Fitting a small helical binder to ribonuclease VapC

This site on the bacterial ribonuclease VapC poses a problem of mixed chemistry. Aromatic and aliphatic side chains, mostly on helices, lie next to charged and polar ones, so a binder has to cover greasy surface without stranding polar groups away from water. Our binder has 65 residues and meets the site with its first and third helices. No experiment stands behind what follows; structures and binding outcomes alike are predictions.

Target sequence: MLVDTNIVSYFFRKDTRAAFYEPHVKGKTLFISFITVAELYKWPLERNWSDENKQRLIQYMRSYAVLPFDDQLAWKWAELTVAAKKAGNELSWADSWIAATALRHNLPLVTHNGKHFGKVPGVTLISENRENV

Starting binder: NDDRMGRFLFAVSNAIRAAPTREEFLRRVNAAIEEIRAEDGDDDDEEVEELYDMADLFAMYAYPQ

Folding the sequences together gives this model.
Amino acid sequence: MLVDTNIVSYFFRKDTRAAFYEPHVKGKTLFISFITVAELYKWPLERNWSDENKQRLIQYMRSYAVLPFDDQLAWKWAELTVAAKKAGNELSWADSWIAATALRHNLPLVTHNGKHFGKVPGVTLISENRENV
Amino acid sequence: NDDRMGRFLFAVSNAIRAAPTREEFLRRVNAAIEEIRAEDGDDDDEEVEELYDMADLFAMYAYPQ
């Protein structure tokens, strides 16, 4: 299953919301988008982390399977964003790439922001947002 | 800027597939960053420096010492 940036952050920081998602991810292969990797990397750069702490984040991220940023993903992203614009349901830039990744690889998406992705046809969502819990 | 991040990540992904070493990876990605700088923002050093810093993190991930 594909997890978005917020879900990875909850597990990494041991946020209380991680407990809502642990039952869904236990014993499963967890995938992340190349976009999620870039978003997570901004944190140590903005905070000027030591090389040792950067290595700890990088080693943690090895517990996820990173899906590549390639031409097939870009094609799926273009189809998705054109269709969303025509329907008046535009996603943020990062969310559009994450949705495209889920569609490209036919993966369920684990997200705390399920309402934004609910407008995307063909994405199976797993969300424990406040309105679902 | 979002377009720059997409072009950067595309270059990173391609370089991981093609480069056998960290040095070759960084050479390819740093060249792509310079092309981005030349095309869209000659004087935006902060955004470009972020891309260089991010390339180092990707290099540590893909080419562990």

Each mutant is built on the running best and compared with it. Swaps always refer to binder residues.

We begin with M5W+Y61E. In helix 1, M5 rests on target W93; in helix 3, Y61 lies against target I58 and R62, its backbone hydrogen-bonding to the arginine. With these swaps applied, predicted binding is greatly reduced. No reliable bound arrangement emerges, so we cannot tell whether the bulkier ring or the new charge is responsible.

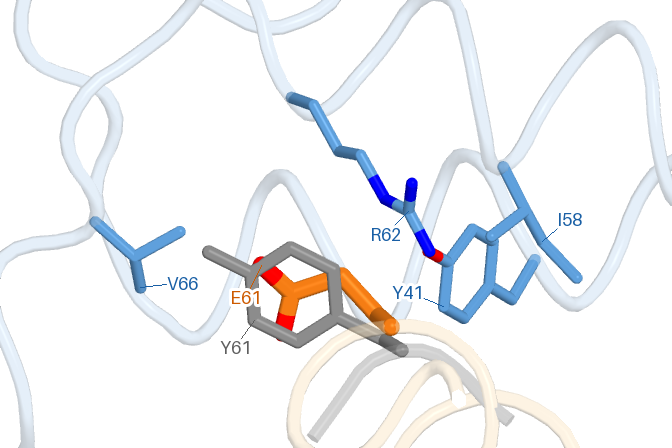
Y61E, with the old side chain gray, the new one orange, and target Y41, I58, R62 and V66 blue. These views use one predicted model apiece and draw its polar contacts as dashes; only those that persist from model to model count as bonds in the text.

Next is M60E+A62F, in helix 3. M60 touches target Q55 and I58, while A62 has no lasting partner. The predicted result is an improvement, and this becomes the running best. E60 hydrogen-bonds to target Q55 and, through its backbone, to R62; F62 reaches target F34 and V66. A polar partner for the glutamine and a ring over exposed hydrophobic surface could both help.

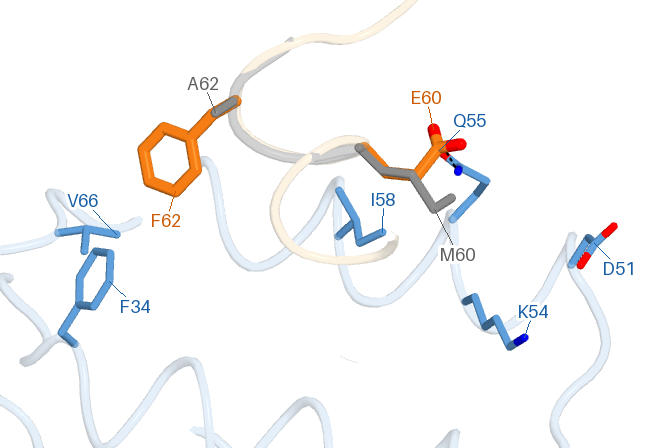
M60E+A62F with target F34, Q55, I58 and V66.

Now take D2E+G6T+A38I+Y61L. D2 touches target W93, G6 grazes target F69 and W93, and binder A38 sits off the interface in helix 2. Y61 meets target I58, M61, R62 and V66. Predicted affinity is improved, and all four swaps carry forward. E2 stays on target W93, while T6 hydrogen-bonds to it and leans on W97. L61 trades target V66 for V37, and I38 still contacts nothing on the target. Filling the space beside glycine is plausibly useful, but no swap is isolated.

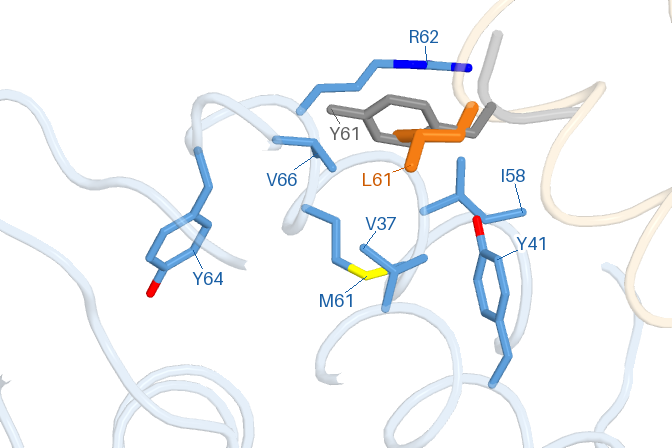
Y61L among target V37, I58, M61, R62 and V66.

In M54W+L61D, the helix 3 methionine starts against target A38, Y41 and L45, and the leucine against target V37, I58, M61 and R62. For this mutant, computed binding is much lower. W54 adds target K42, and D61 makes a hydrogen bond to target Y41 and a salt bridge with R62. These may not repay the cost of stripping water from a carboxylate, or the tryptophan may crowd its neighbours.

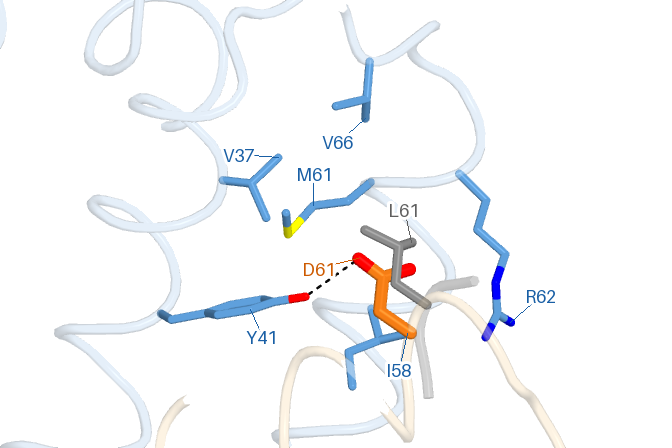
L61D beside target V37, Y41, I58 and R62.

M54V+F58V changes the same methionine and F58, one turn along, which contacts target V37 and Y41. With both applied, binding is expected to be much weaker. V54 only brushes target Y41 and L45, and V58 keeps just Y41. Valine is probably too short here, and its branching also suits helices poorly.

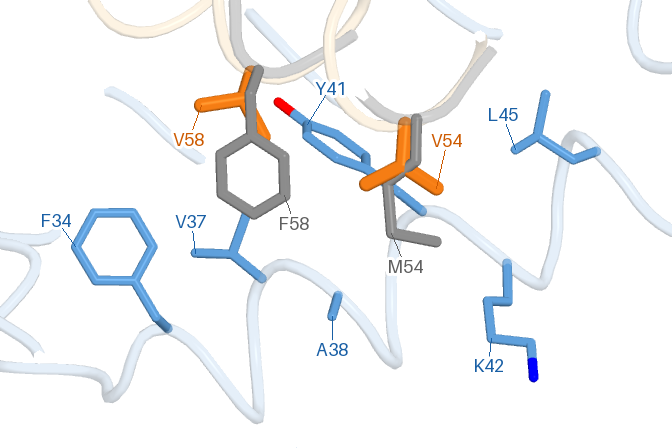
M54V+F58V facing target V37, A38, Y41 and L45.

E2W+L61F replaces the glutamate on target W93 and the leucine that reaches target V37. The prediction is a setback. W2 moves to target A74 and W77, and F61 exchanges target V37 for V66. Contacts appear elsewhere too, so they do not readily explain the decline; larger rings may simply fit less well.

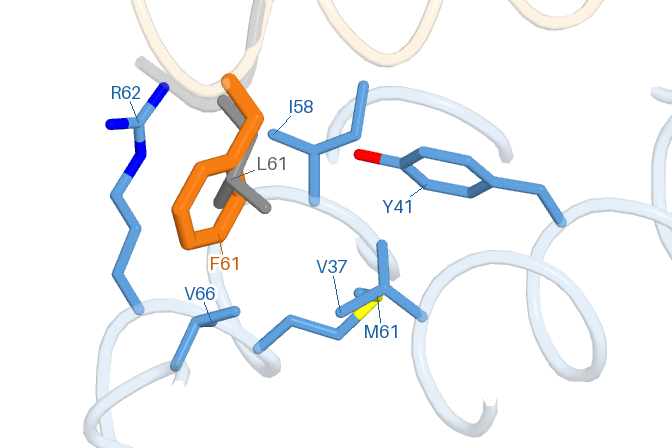
L61F with target V37, I58, M61, R62 and V66.

R17E reverses a charge in helix 1, where the arginine just skims target F69 and D70. Predicted affinity is essentially unaltered, and the running best stays. E17 finds no steady partner, suggesting that this position is too peripheral for its charge to matter much.

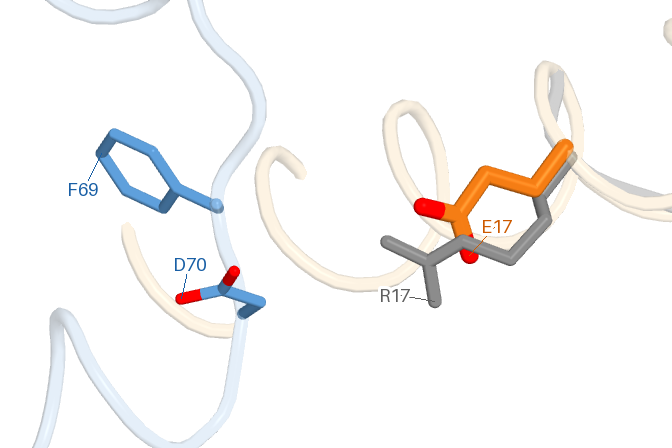
R17E near target F69 and D70.

Consider L9Y+L57M. L9, in helix 1, nestles among target F34, I35, A38 and F69; binder L57, in helix 3, lies on target Y41 and L45. For this pair, modelled binding is far lower. Y9 keeps the same neighbours and M57 adds target P44 and I58, but binder T6 loses its hydrogen bond, and binder F10 and M54 leave target W97 and Y41, respectively. Perhaps the larger, more polar tyrosine wedges the surfaces apart, though the methionine may contribute.

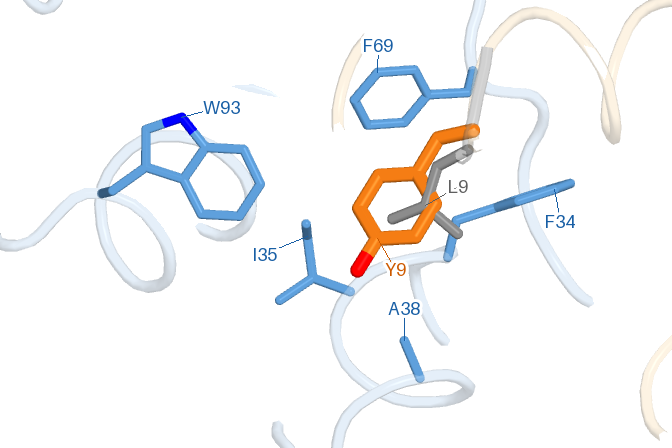
L9Y among target F34, I35, A38 and F69.

L9A+F10I alters that same L9 and its neighbour F10, which touches target F69, D70 and W97. With these in place, predicted binding is sharply reduced. The binder has no dependable placement, presumably because the smaller side chains leave too much hydrophobic surface uncovered.

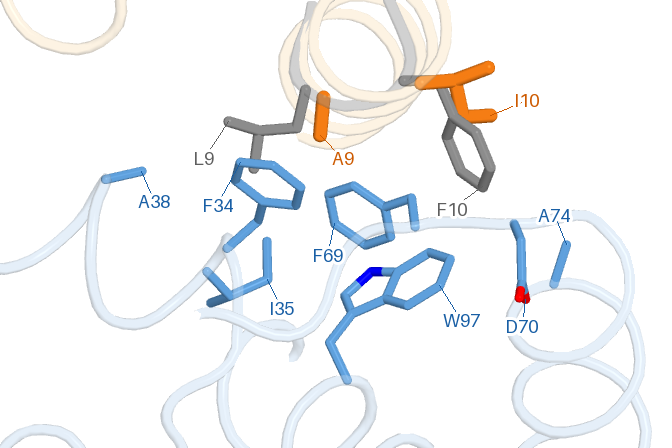
L9A+F10I with target F34, I35, F69, D70 and W97.

F10S+E60T replaces that phenylalanine and E60, which touches target I58 and bonds through its backbone to R62. In sum, we have a large predicted setback. T60 preserves those contacts, whereas S10 retains only target F69. Loss of the ring is the more visible explanation, although the lost charge could matter too.

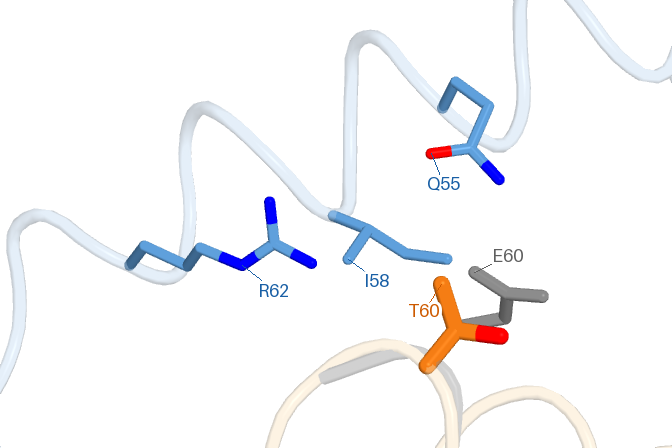
E60T beside target Q55, I58 and R62.

M5S+F10M+F62L+P64M spans both ends of the binder. M5 covers target W93, F10 target F69, D70 and W97, and F62 target F34 and V66; P64, in the terminal loop, grazes target R62. Computed affinity is severely compromised. No trustworthy complex results, so we can only suspect that trimming several hydrophobic contacts removes too much support.

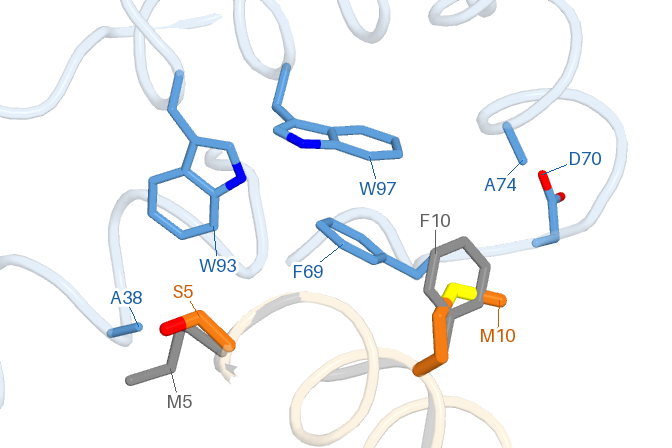
M5S+F10M, overlaid on the earlier design's pose, with target F69, D70, W93 and W97.

I16V shortens a helix 1 side chain that touches target F34. For this mutant, predicted binding is higher, making it the running best. V16 itself no longer holds a contact, but binder F58 now reaches target F34, T6 reaches target F69, and E60 settles against target Q55. Removing one carbon may let the rest of the interface seat better.

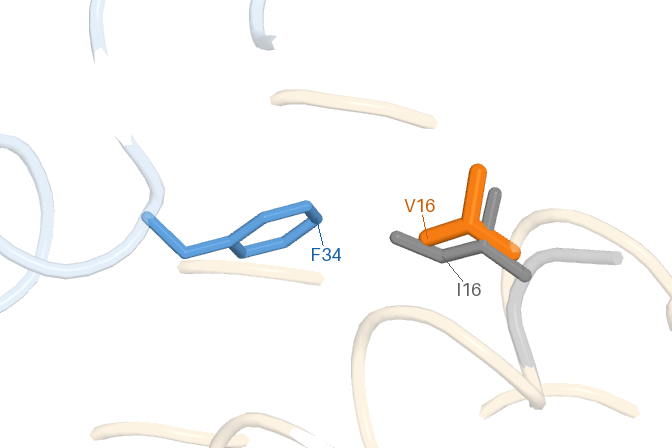
I16V next to target F34.

In D45P+L61Q, both in helix 3, D45 has no steady partner and L61 touches target V37, I58, M61 and R62. With the pair applied, binding is predicted to be enhanced, and both swaps are kept. P45 remains off the interface. Q61 gives up the leucine's packing but hydrogen-bonds to target Y41 and, by its backbone, to R62. A neutral amide may satisfy the tyrosine hydroxyl at modest cost, though an indirect effect of proline is possible.

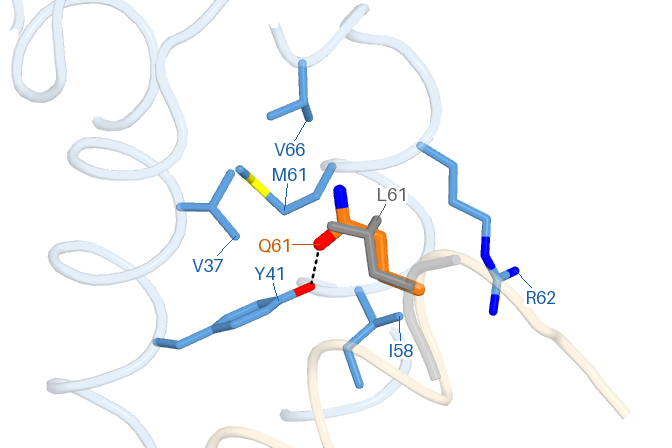
L61Q with target V37, Y41, I58 and R62.

E2F+Q61D replaces the glutamate on target W93 and the glutamine bonded to target Y41. The computed verdict is a major setback. F2 has no lasting contact. D61 keeps the hydrogen bonds and forms a salt bridge with target R62, but binder M54 leaves target Y41, and E60 leaves target Q55 and I58. The acid may disturb its neighbours, compounding the lost contact at position 2.

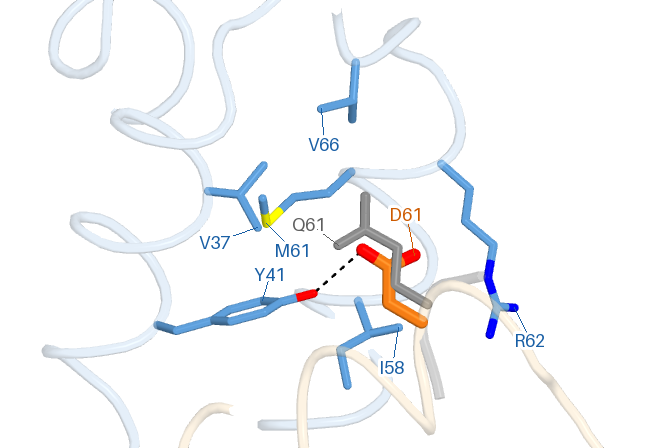
Q61D beside target Y41, I58 and R62.

L9Y+S13F returns to helix 1. Both original residues touch target F34 and F69, and S13 also hydrogen-bonds to the backbone of that F69. Expected affinity is badly compromised. No convincing binding mode is found; there is probably too little room for the rings, and phenylalanine cannot replace serine's hydrogen bond.

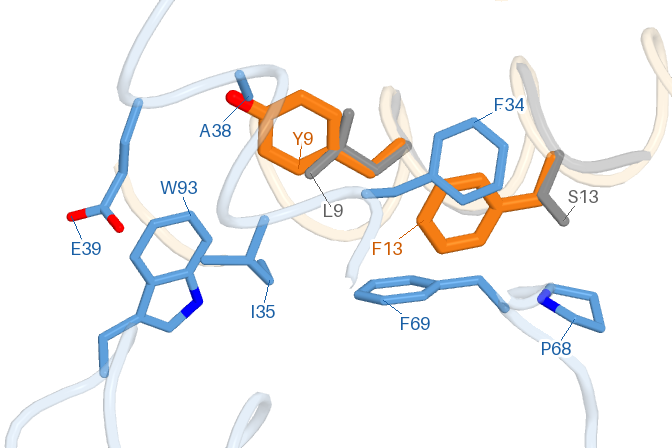
L9Y+S13F, overlaid on the earlier design's pose, with target F34, I35, P68 and F69.

Now consider E2K+L9Y+E50D+Q61E. E2 meets target W93, L9 the patch around target F34, and Q61 target Y41 and R62; E50, in helix 3, sits near the like-charged target E46. For this combination, predicted binding is much lower. Without a credible structure, contacts cannot explain it, though tyrosine at 9 and an acid at 61 both recur from earlier setbacks.

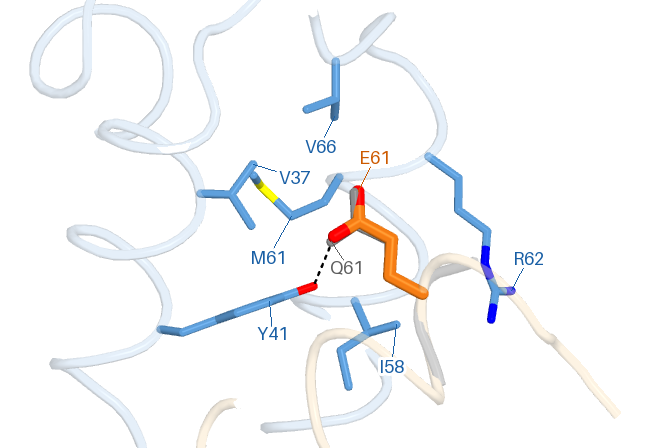
Q61E among target Y41, I58, M61 and R62.

In E2D+F10W+E60K+Q61Y, E2 starts on target W93, F10 on target F69, D70, A74 and W97, and Q61 bonded to target Y41. E60 by now forms a salt bridge with target R62. With these swaps applied, modelled binding is greatly reduced. D2 keeps its partner, W10 loses target W97, and K60 retains only target I58. Y61 packs broadly and bonds to the backbone of target Y64, but not to Y41. Placing lysine near arginine is one likely cost among several.

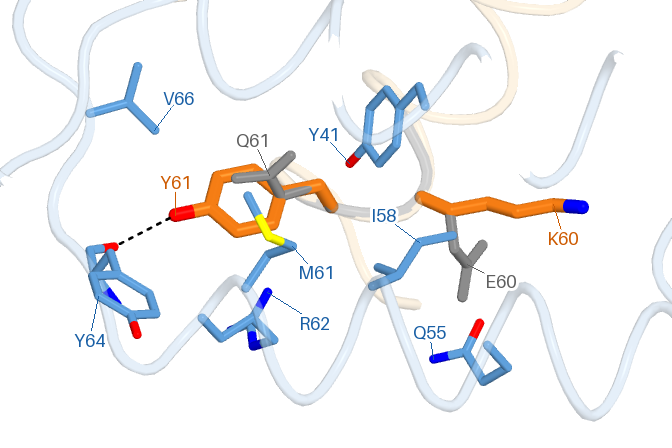
E60K+Q61Y with target Y41, Q55, I58, R62 and Y64.

E2V+L57F changes the glutamate on target W93 and the leucine lying on target Y41 and L45. The prediction amounts to a large setback. The binder's placement is uncertain, so the cause is too: the ring may be too bulky, or valine may serve poorly at the start of helix 1.

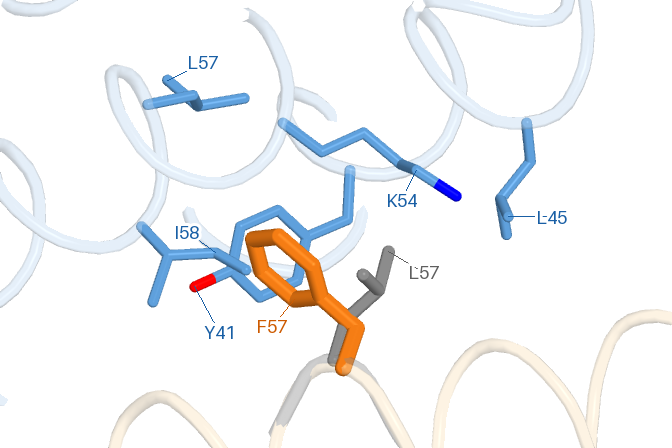
Binder L57F, overlaid on the earlier design's pose, with target Y41, L45, K54 and I58.

The overall best carries D2E+G6T+I16V+A38I+D45P+M60E+Y61Q+A62F. It is predicted to bind far better than the starting design, and its interface is modelled with confidence.

Final binder: NEDRMTRFLFAVSNAVRAAPTREEFLRRVNAAIEEIRIEDGDDDPEEVEELYDMADLFAEQFYPQ

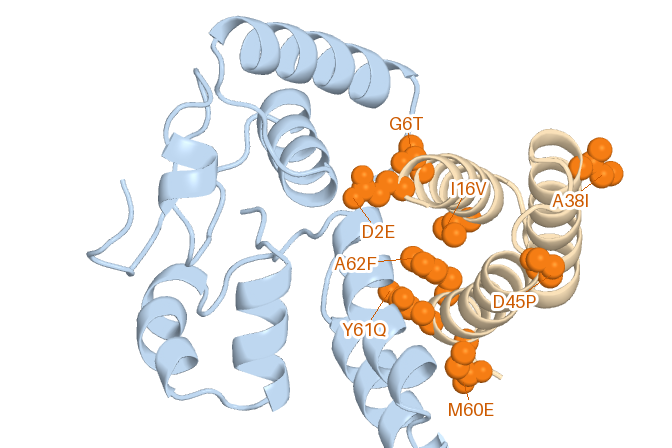
The whole final complex, with the target pale blue, the binder pale orange, and side chains that differ from the start as orange spheres.

What, then, does this target want? Since most swaps come in groups, preferences at single positions are largely inferences. In binder helix 1, the predictions favor leucine at 9 against target F34, I35, A38 and F69, phenylalanine at 10 reaching target W97, and a small hydrogen-bonding serine at 13. Glutamate at 2, methionine at 5 and threonine at 6 gather around target W93. Valine is preferred to isoleucine at 16, the only gain traced to a single swap.

In binder helix 3, they favor methionine at 54, leucine at 57 and phenylalanine at 58 around target Y41, with another phenylalanine at 62 covering target F34 and V66. The polar work goes to glutamate at 60, paired with target R62, and neutral glutamine at 61, bonded to target Y41. They disfavor designs that put rings at binder positions 9 or 13, shrink the hydrophobic anchors, or place an acid at 61, even when that acid makes a salt bridge.